# Fitting a nanobody to the strands of a DUF2147 protein

The chemical problem at this site is how to grip a surface made mostly of beta strands, where a few hydrophobic side chains and glycines lie among polar and charged residues. A binder has to cover the greasy spots closely without burying polar groups that have no partner. The target is a DUF2147 domain-containing protein from Mesorhizobium, and the binder is a 125-residue nanobody (VHH).

Target sequence: MAACIFALPAKADPTHWIGDTVALRIMERGIICSAGPISLSLDGDALKAKLTASGIELSGALKSNETLEMNGRKGARIYNFTGKREKDLLRGSWIDAGSGCGGTWRAKPDDQATKAN

Starting nanobody: QVQLVETGGGLVQTGGSLRLSCKASGRSLFLYVIGWFRQAPGKERDFVAKINWIDGDTTYADSVKGRFTISRDNASNMVYLLMNNLKPEDTAVYYCAADLLLSIDQTRPSDFKYWGQGTQVTVSS

Every structure and binding outcome here is a computational prediction, and none is a measurement. Numbering runs sequentially along each chain and follows no antibody scheme.

In the starting model, the binder's CDR1 lies against target R25, I95 and G100, CDR2 sits by target S93 and G103, and CDR3 reaches across target N80, E69 and K63. Each candidate is built from and compared with the parent sequence, meaning the best design so far. Substitutions are always in the binder.

## 1. Candidate S103->G + D105->T

Both positions are in CDR3. S103 donates a hydrogen bond to target E69, while D105 forms a salt bridge with target K63 but also sits near the like charge of E69.

The result is a large predicted loss, and the model can no longer place the binder with confidence. Threonine removes the repulsion but forfeits the salt bridge, and glycine gives up the hydroxyl and loosens the loop. Either could be responsible.

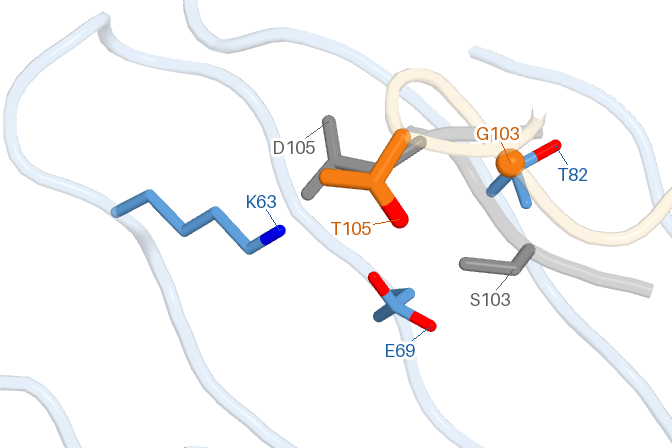
S103->G + D105->T laid onto the parent's pose near target K63, E69 and T82, with old side chains in gray, new ones in orange and target residues in blue. Only one of the repeated predictions is pictured each time, with dashes for its possible hydrogen bonds; a bond that most other predictions lack is treated as absent in the text.

## 2. Candidate F30->M + S103->Y

F30 in CDR1 rests against target L24, R25 and G102, and S103 is the hydrogen-bond partner of target E69.

This pair gives a large predicted loss, with no dependable binding geometry. Methionine lacks the flat face of a ring, and tyrosine may be too long to put its hydroxyl where serine does. Their effects cannot be separated here.

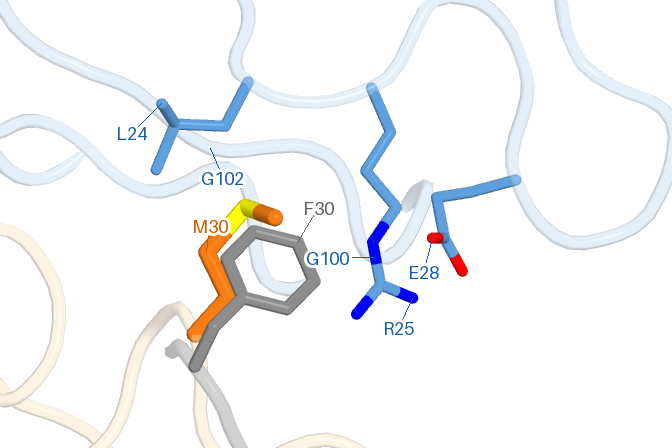
F30->M laid onto the parent's pose, beside target L24, R25, E28, G100 and G102.

## 3. Candidate S110->E

S110 lies late in CDR3 and has no lasting contact with the target.

A predicted loss follows, milder than the previous ones, and the binder's placement becomes uncertain. Contacts do not explain it. A new negative charge next to the binder's own D111 might disturb the loop.

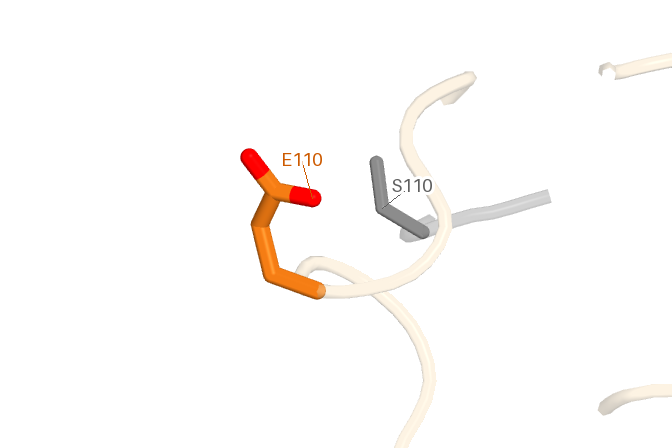
S110->E, with no target residue close enough to draw.

## 4. Candidate L101->Y + L102->Y

In CDR3, L101 only grazes target N80, T82, S93 and I95. L102 leans on target N80 and hydrogen-bonds to it through the backbone.

The predicted loss is large, and no convincing complex emerges. Two bulky rings may hold the loop too far from the strands for that hydrogen bond to form.

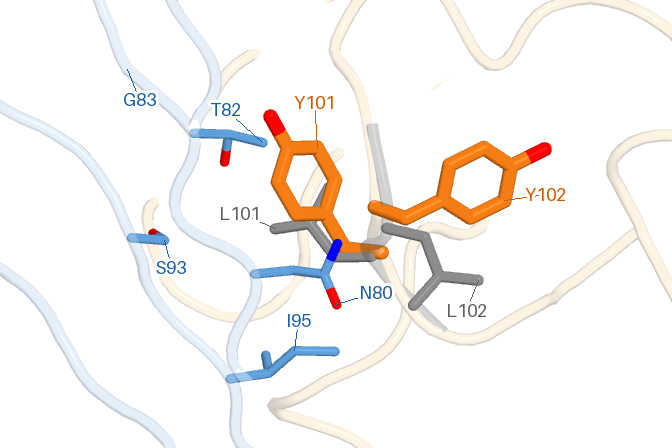
L101->Y + L102->Y laid onto the parent's pose, near target N80, T82, S93 and I95.

## 5. Candidate L31->G + D55->K

L31 in CDR1 covers target I95 and G100. D55 in CDR2 hydrogen-bonds to target S93.

Together they bring a large predicted loss and leave the docking unresolved. Glycine strips away a hydrophobic contact, while lysine reverses a charge and cannot accept a hydrogen bond as aspartate does. Both are plausible causes.

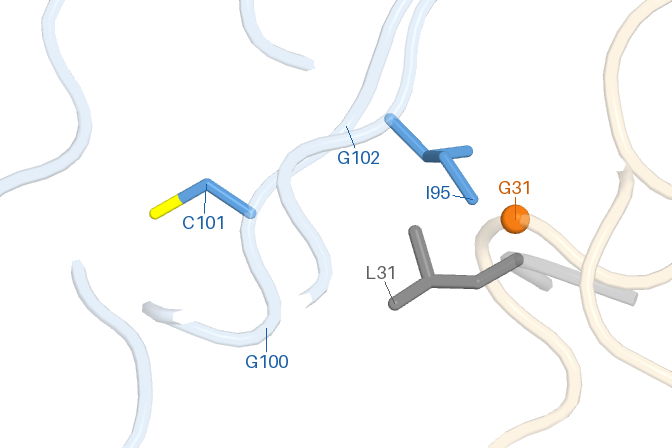
L31->G laid onto the parent's pose, by target I95, G100, C101 and G102.

## 6. Candidate F112->Y

F112, near the end of CDR3, makes no consistent contact with the target.

Here there is a predicted gain, and the new parent sequence carries Y112. The tyrosine also stays off the target, so direct contacts cannot account for the change. Its hydroxyl may help settle the base of the loop.

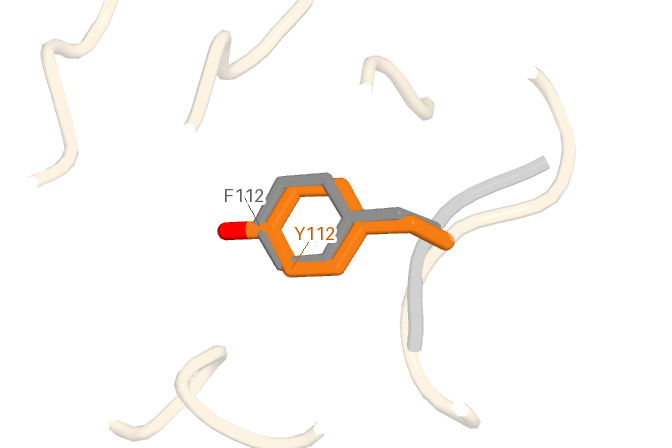
F112->Y, with no target residue within drawing distance.

## 7. Candidate N52->R

N52 in CDR2 has no stable partner on the target.

Arginine produces a large predicted loss, without a trustworthy pose. One possibility is that this long, charged side chain finds too little room among its neighbours in this parent sequence.

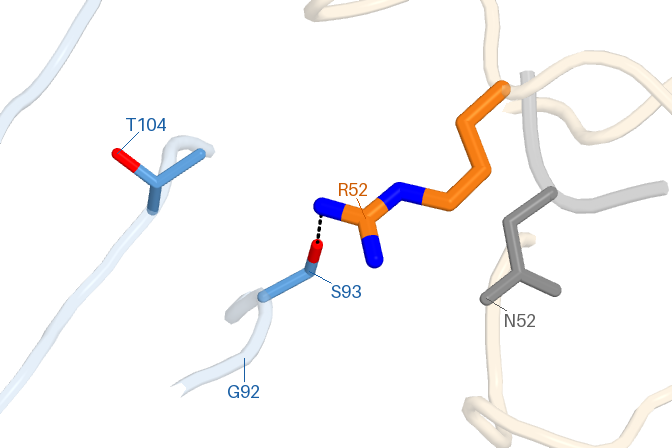
N52->R near target G92, S93 and T104.

## 8. Candidate F30->L + I104->L

F30 lies on target L24, R25 and G102. In the current parent, I104 of CDR3 sits against target T67, E69 and T82.

The outcome is a large predicted loss, and the model does not settle on an interface. Both positions stay hydrophobic, so shape is the likely issue, but this pair cannot show at which one.

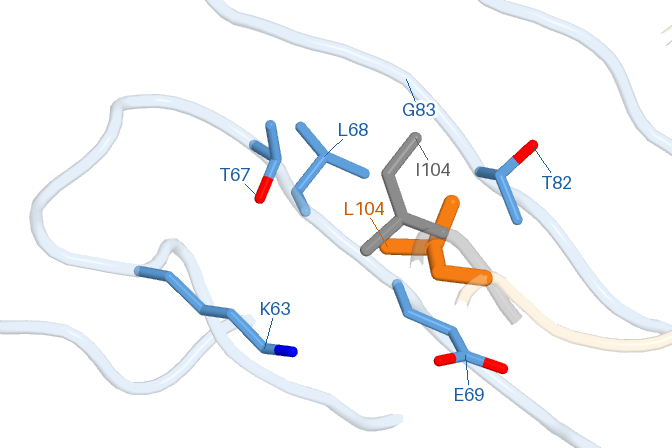
I104->L among target K63, T67, L68, E69 and T82.

## 9. Candidate L31->I + L100->V

L31 in CDR1 and L100 in CDR3 both touch target I95, and L31 also reaches target G100.

A large predicted loss results, with the binder's position in doubt. Both replacements branch closer to the backbone, and valine is also shorter, which could spoil the fit around target I95.

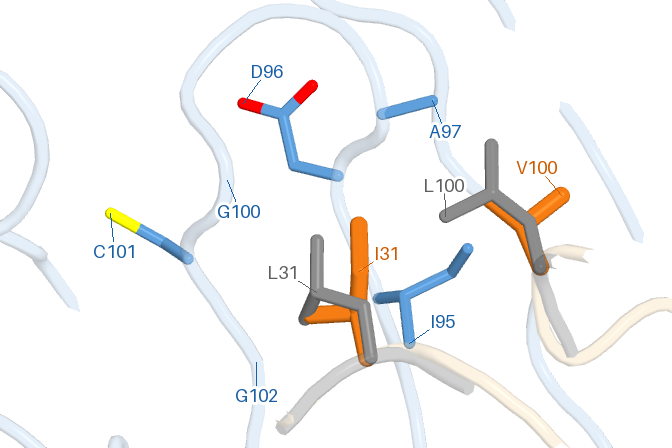
L31->I + L100->V by target I95, D96, A97 and G100.

## 10. Candidate F30->L

This time the only change is to F30, the ring lying against target L24, R25 and G102.

By itself it causes a large predicted loss, again with no reliable pose. That is enough to account for candidate 8, leaving the effect of I104->L open. Glycine exposes flat stretches of target backbone, which an aromatic ring probably covers better than a branched chain.

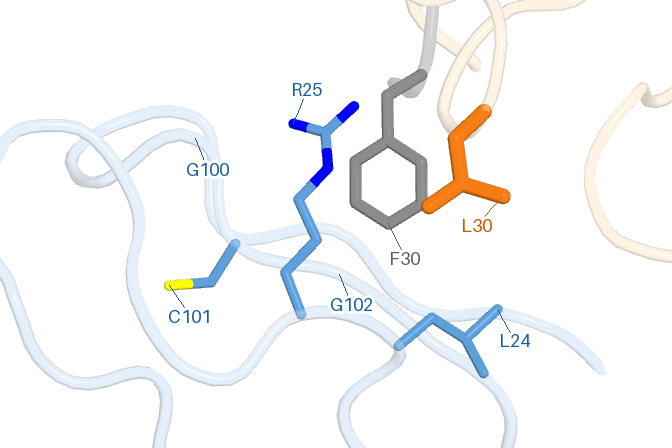
F30->L beside target L24, R25, G100, C101 and G102.

## 11. Candidate I54->V + L101->A

I54 in CDR2 contacts target L24, G102 and G103. L101 brushes target N80, T82, S93 and I95.

Trimming both leads to a large predicted loss and an ill-defined complex. The smaller side chains may leave gaps that nothing fills, though neither can be blamed individually.

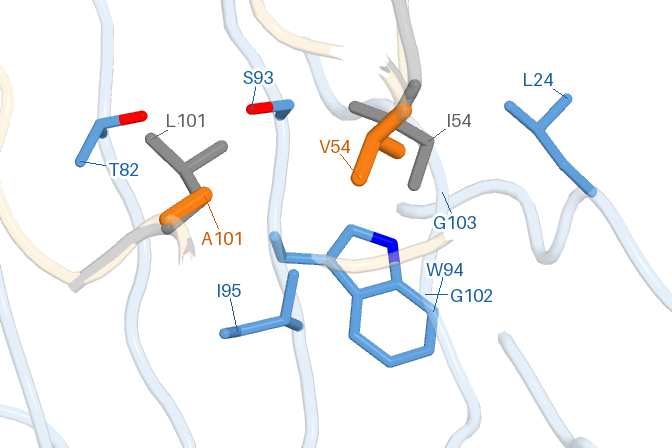
I54->V + L101->A near target L24, T82, S93, I95, G102 and G103.

## 12. Candidate L101->E + I104->N

L101 lightly touches the patch around target T82 and I95, and I104 rests on target T67, E69 and T82.

The model returns a large predicted loss and no firm placement. Polar groups are costly to bury without partners, and the glutamate also adds negative charge not far from target E69. Either effect might contribute.

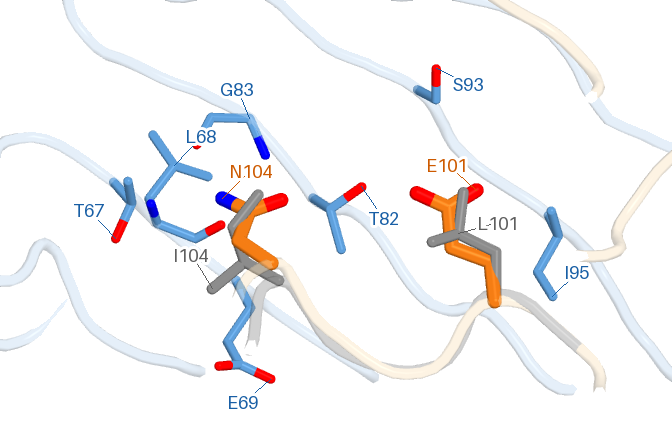
L101->E + I104->N laid onto the parent's pose, near target T67, E69, T82, S93 and I95.

## 13. Candidate N52->R + L101->A

N52 has no steady hold on the target, and L101 skims target N80, T82, S93 and I95.

The combination yields a predicted gain, and both substitutions join Y112 in the parent sequence. R52 now hydrogen-bonds to target N80 and lies against T82, while A101 just brushes target N80 and I95. Binder D55 picks up packing on target S93, and L102 on target I78 and I95. In exchange, binder I54 leaves target L24, L100 leaves target I95, and D57 loses a salt bridge to target K84.

N52->R alone gives a predicted loss in candidate 7, so its effect depends on position 101. Since R52 reaches residues that L101 used to border, alanine probably clears room for it. L101->A is never tested alone.

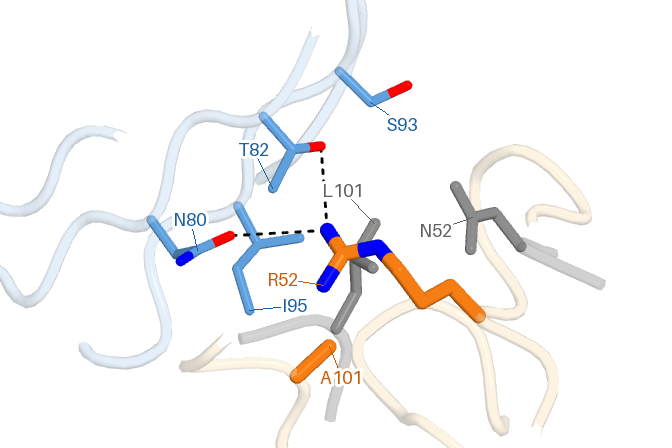
N52->R + L101->A with target N80, T82, S93 and I95.

## 14. Candidate S28->G + I104->L

S28 in CDR1 makes only glancing contact with target R25. I104 now lies against target E69 and forms a backbone hydrogen bond to it.

The predicted gain is large, and both substitutions pass into the parent sequence. L104 keeps the E69 contacts and adds target T82, while G28 just grazes target M27. Elsewhere in CDR1, binder R27 gains a salt bridge to target E28, and F30 gains target I26 and M27. Binder I54 loses target G103, L102 loses target I95, and D55 gives up its hydrogen bond to target S93.

Glycine may let CDR1 bend toward the target's M27–E28 loop, and leucine may span the strands better. The credit belongs to the pair, as neither is isolated.

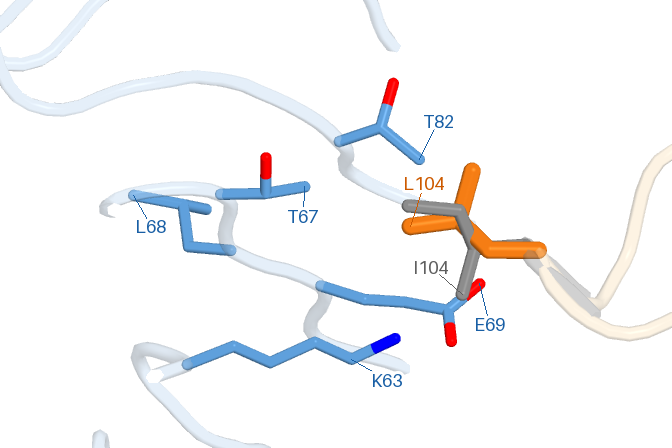
I104->L next to target K63, T67, L68, E69 and T82.

## 15. Candidate R27->K + F30->T

Binder R27 lies along target M27 and E28, forming a salt bridge with the latter. F30 nestles among target R25, I26, M27, G100 and C101.

This costs a large predicted loss. Neither K27 nor T30 keeps a steady target contact, and binder L100 comes off target A97, although I54 regains target L24 and G103. Losing the ring is a likely cause, consistent with candidate 10. Lysine keeps the charge but lacks arginine's broad, flat end group, and its share is unknown.

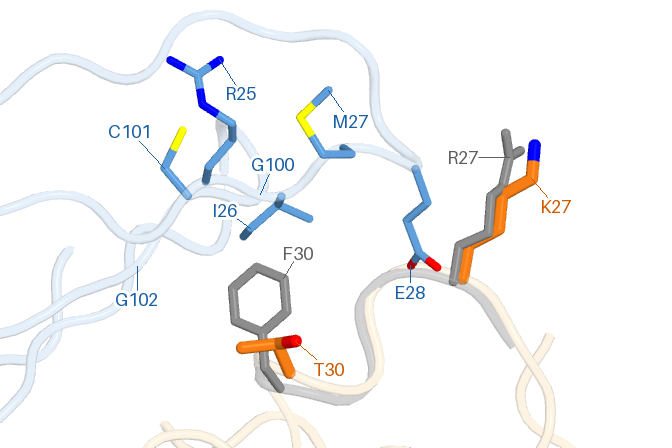
R27->K + F30->T by target R25, I26, M27, E28, G100 and C101.

## What this target wants from a binder

The best design overall is candidate 14, carrying S28->G + N52->R + L101->A + I104->L + F112->Y. It shows a large predicted gain over the start, and its interface is modelled with confidence.

Final nanobody: QVQLVETGGGLVQTGGSLRLSCKASGRGLFLYVIGWFRQAPGKERDFVAKIRWIDGDTTYADSVKGRFTISRDNASNMVYLLMNNLKPEDTAVYYCAADLALSLDQTRPSDYKYWGQGTQVTVSS

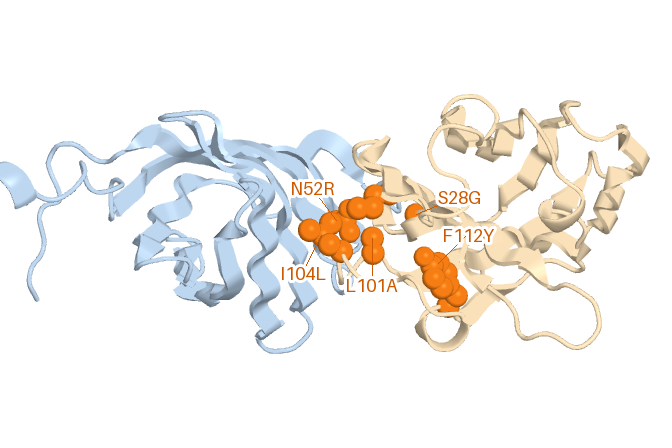
The final complex, with the target in pale blue, the binder in pale orange and side chains that differ from the start as orange spheres.

In CDR1, the predictions favor phenylalanine at 30, against target R25–M27 and G100–C101. Every candidate replacing it shows a predicted loss, including leucine alone. The favored design surrounds it with R27 pairing with target E28, a flexible G28, and L31 covering target I95 and G100.

In the middle, they favor arginine at 52 reaching target N80, together with a small residue at 101. Binder I54 supplies hydrophobic packing on target S93 and I95, and D55 also rests against S93.

Along CDR3, they favor leucines: L100 on target A97, L102 on I78, and L104 on E69 and T82. L102 and L104 also make backbone hydrogen bonds to target N80 and E69, respectively. Away from the interface, tyrosine is preferred at 112.

The predictions argue against removing the ring at 30, placing R52 alongside L101, and putting glutamate at 110. With less certainty, since these come only in pairs, they also discourage tyrosines at 101–103, polar replacements at 101 and 104, and shrinking or reshaping L31, I54 and L100.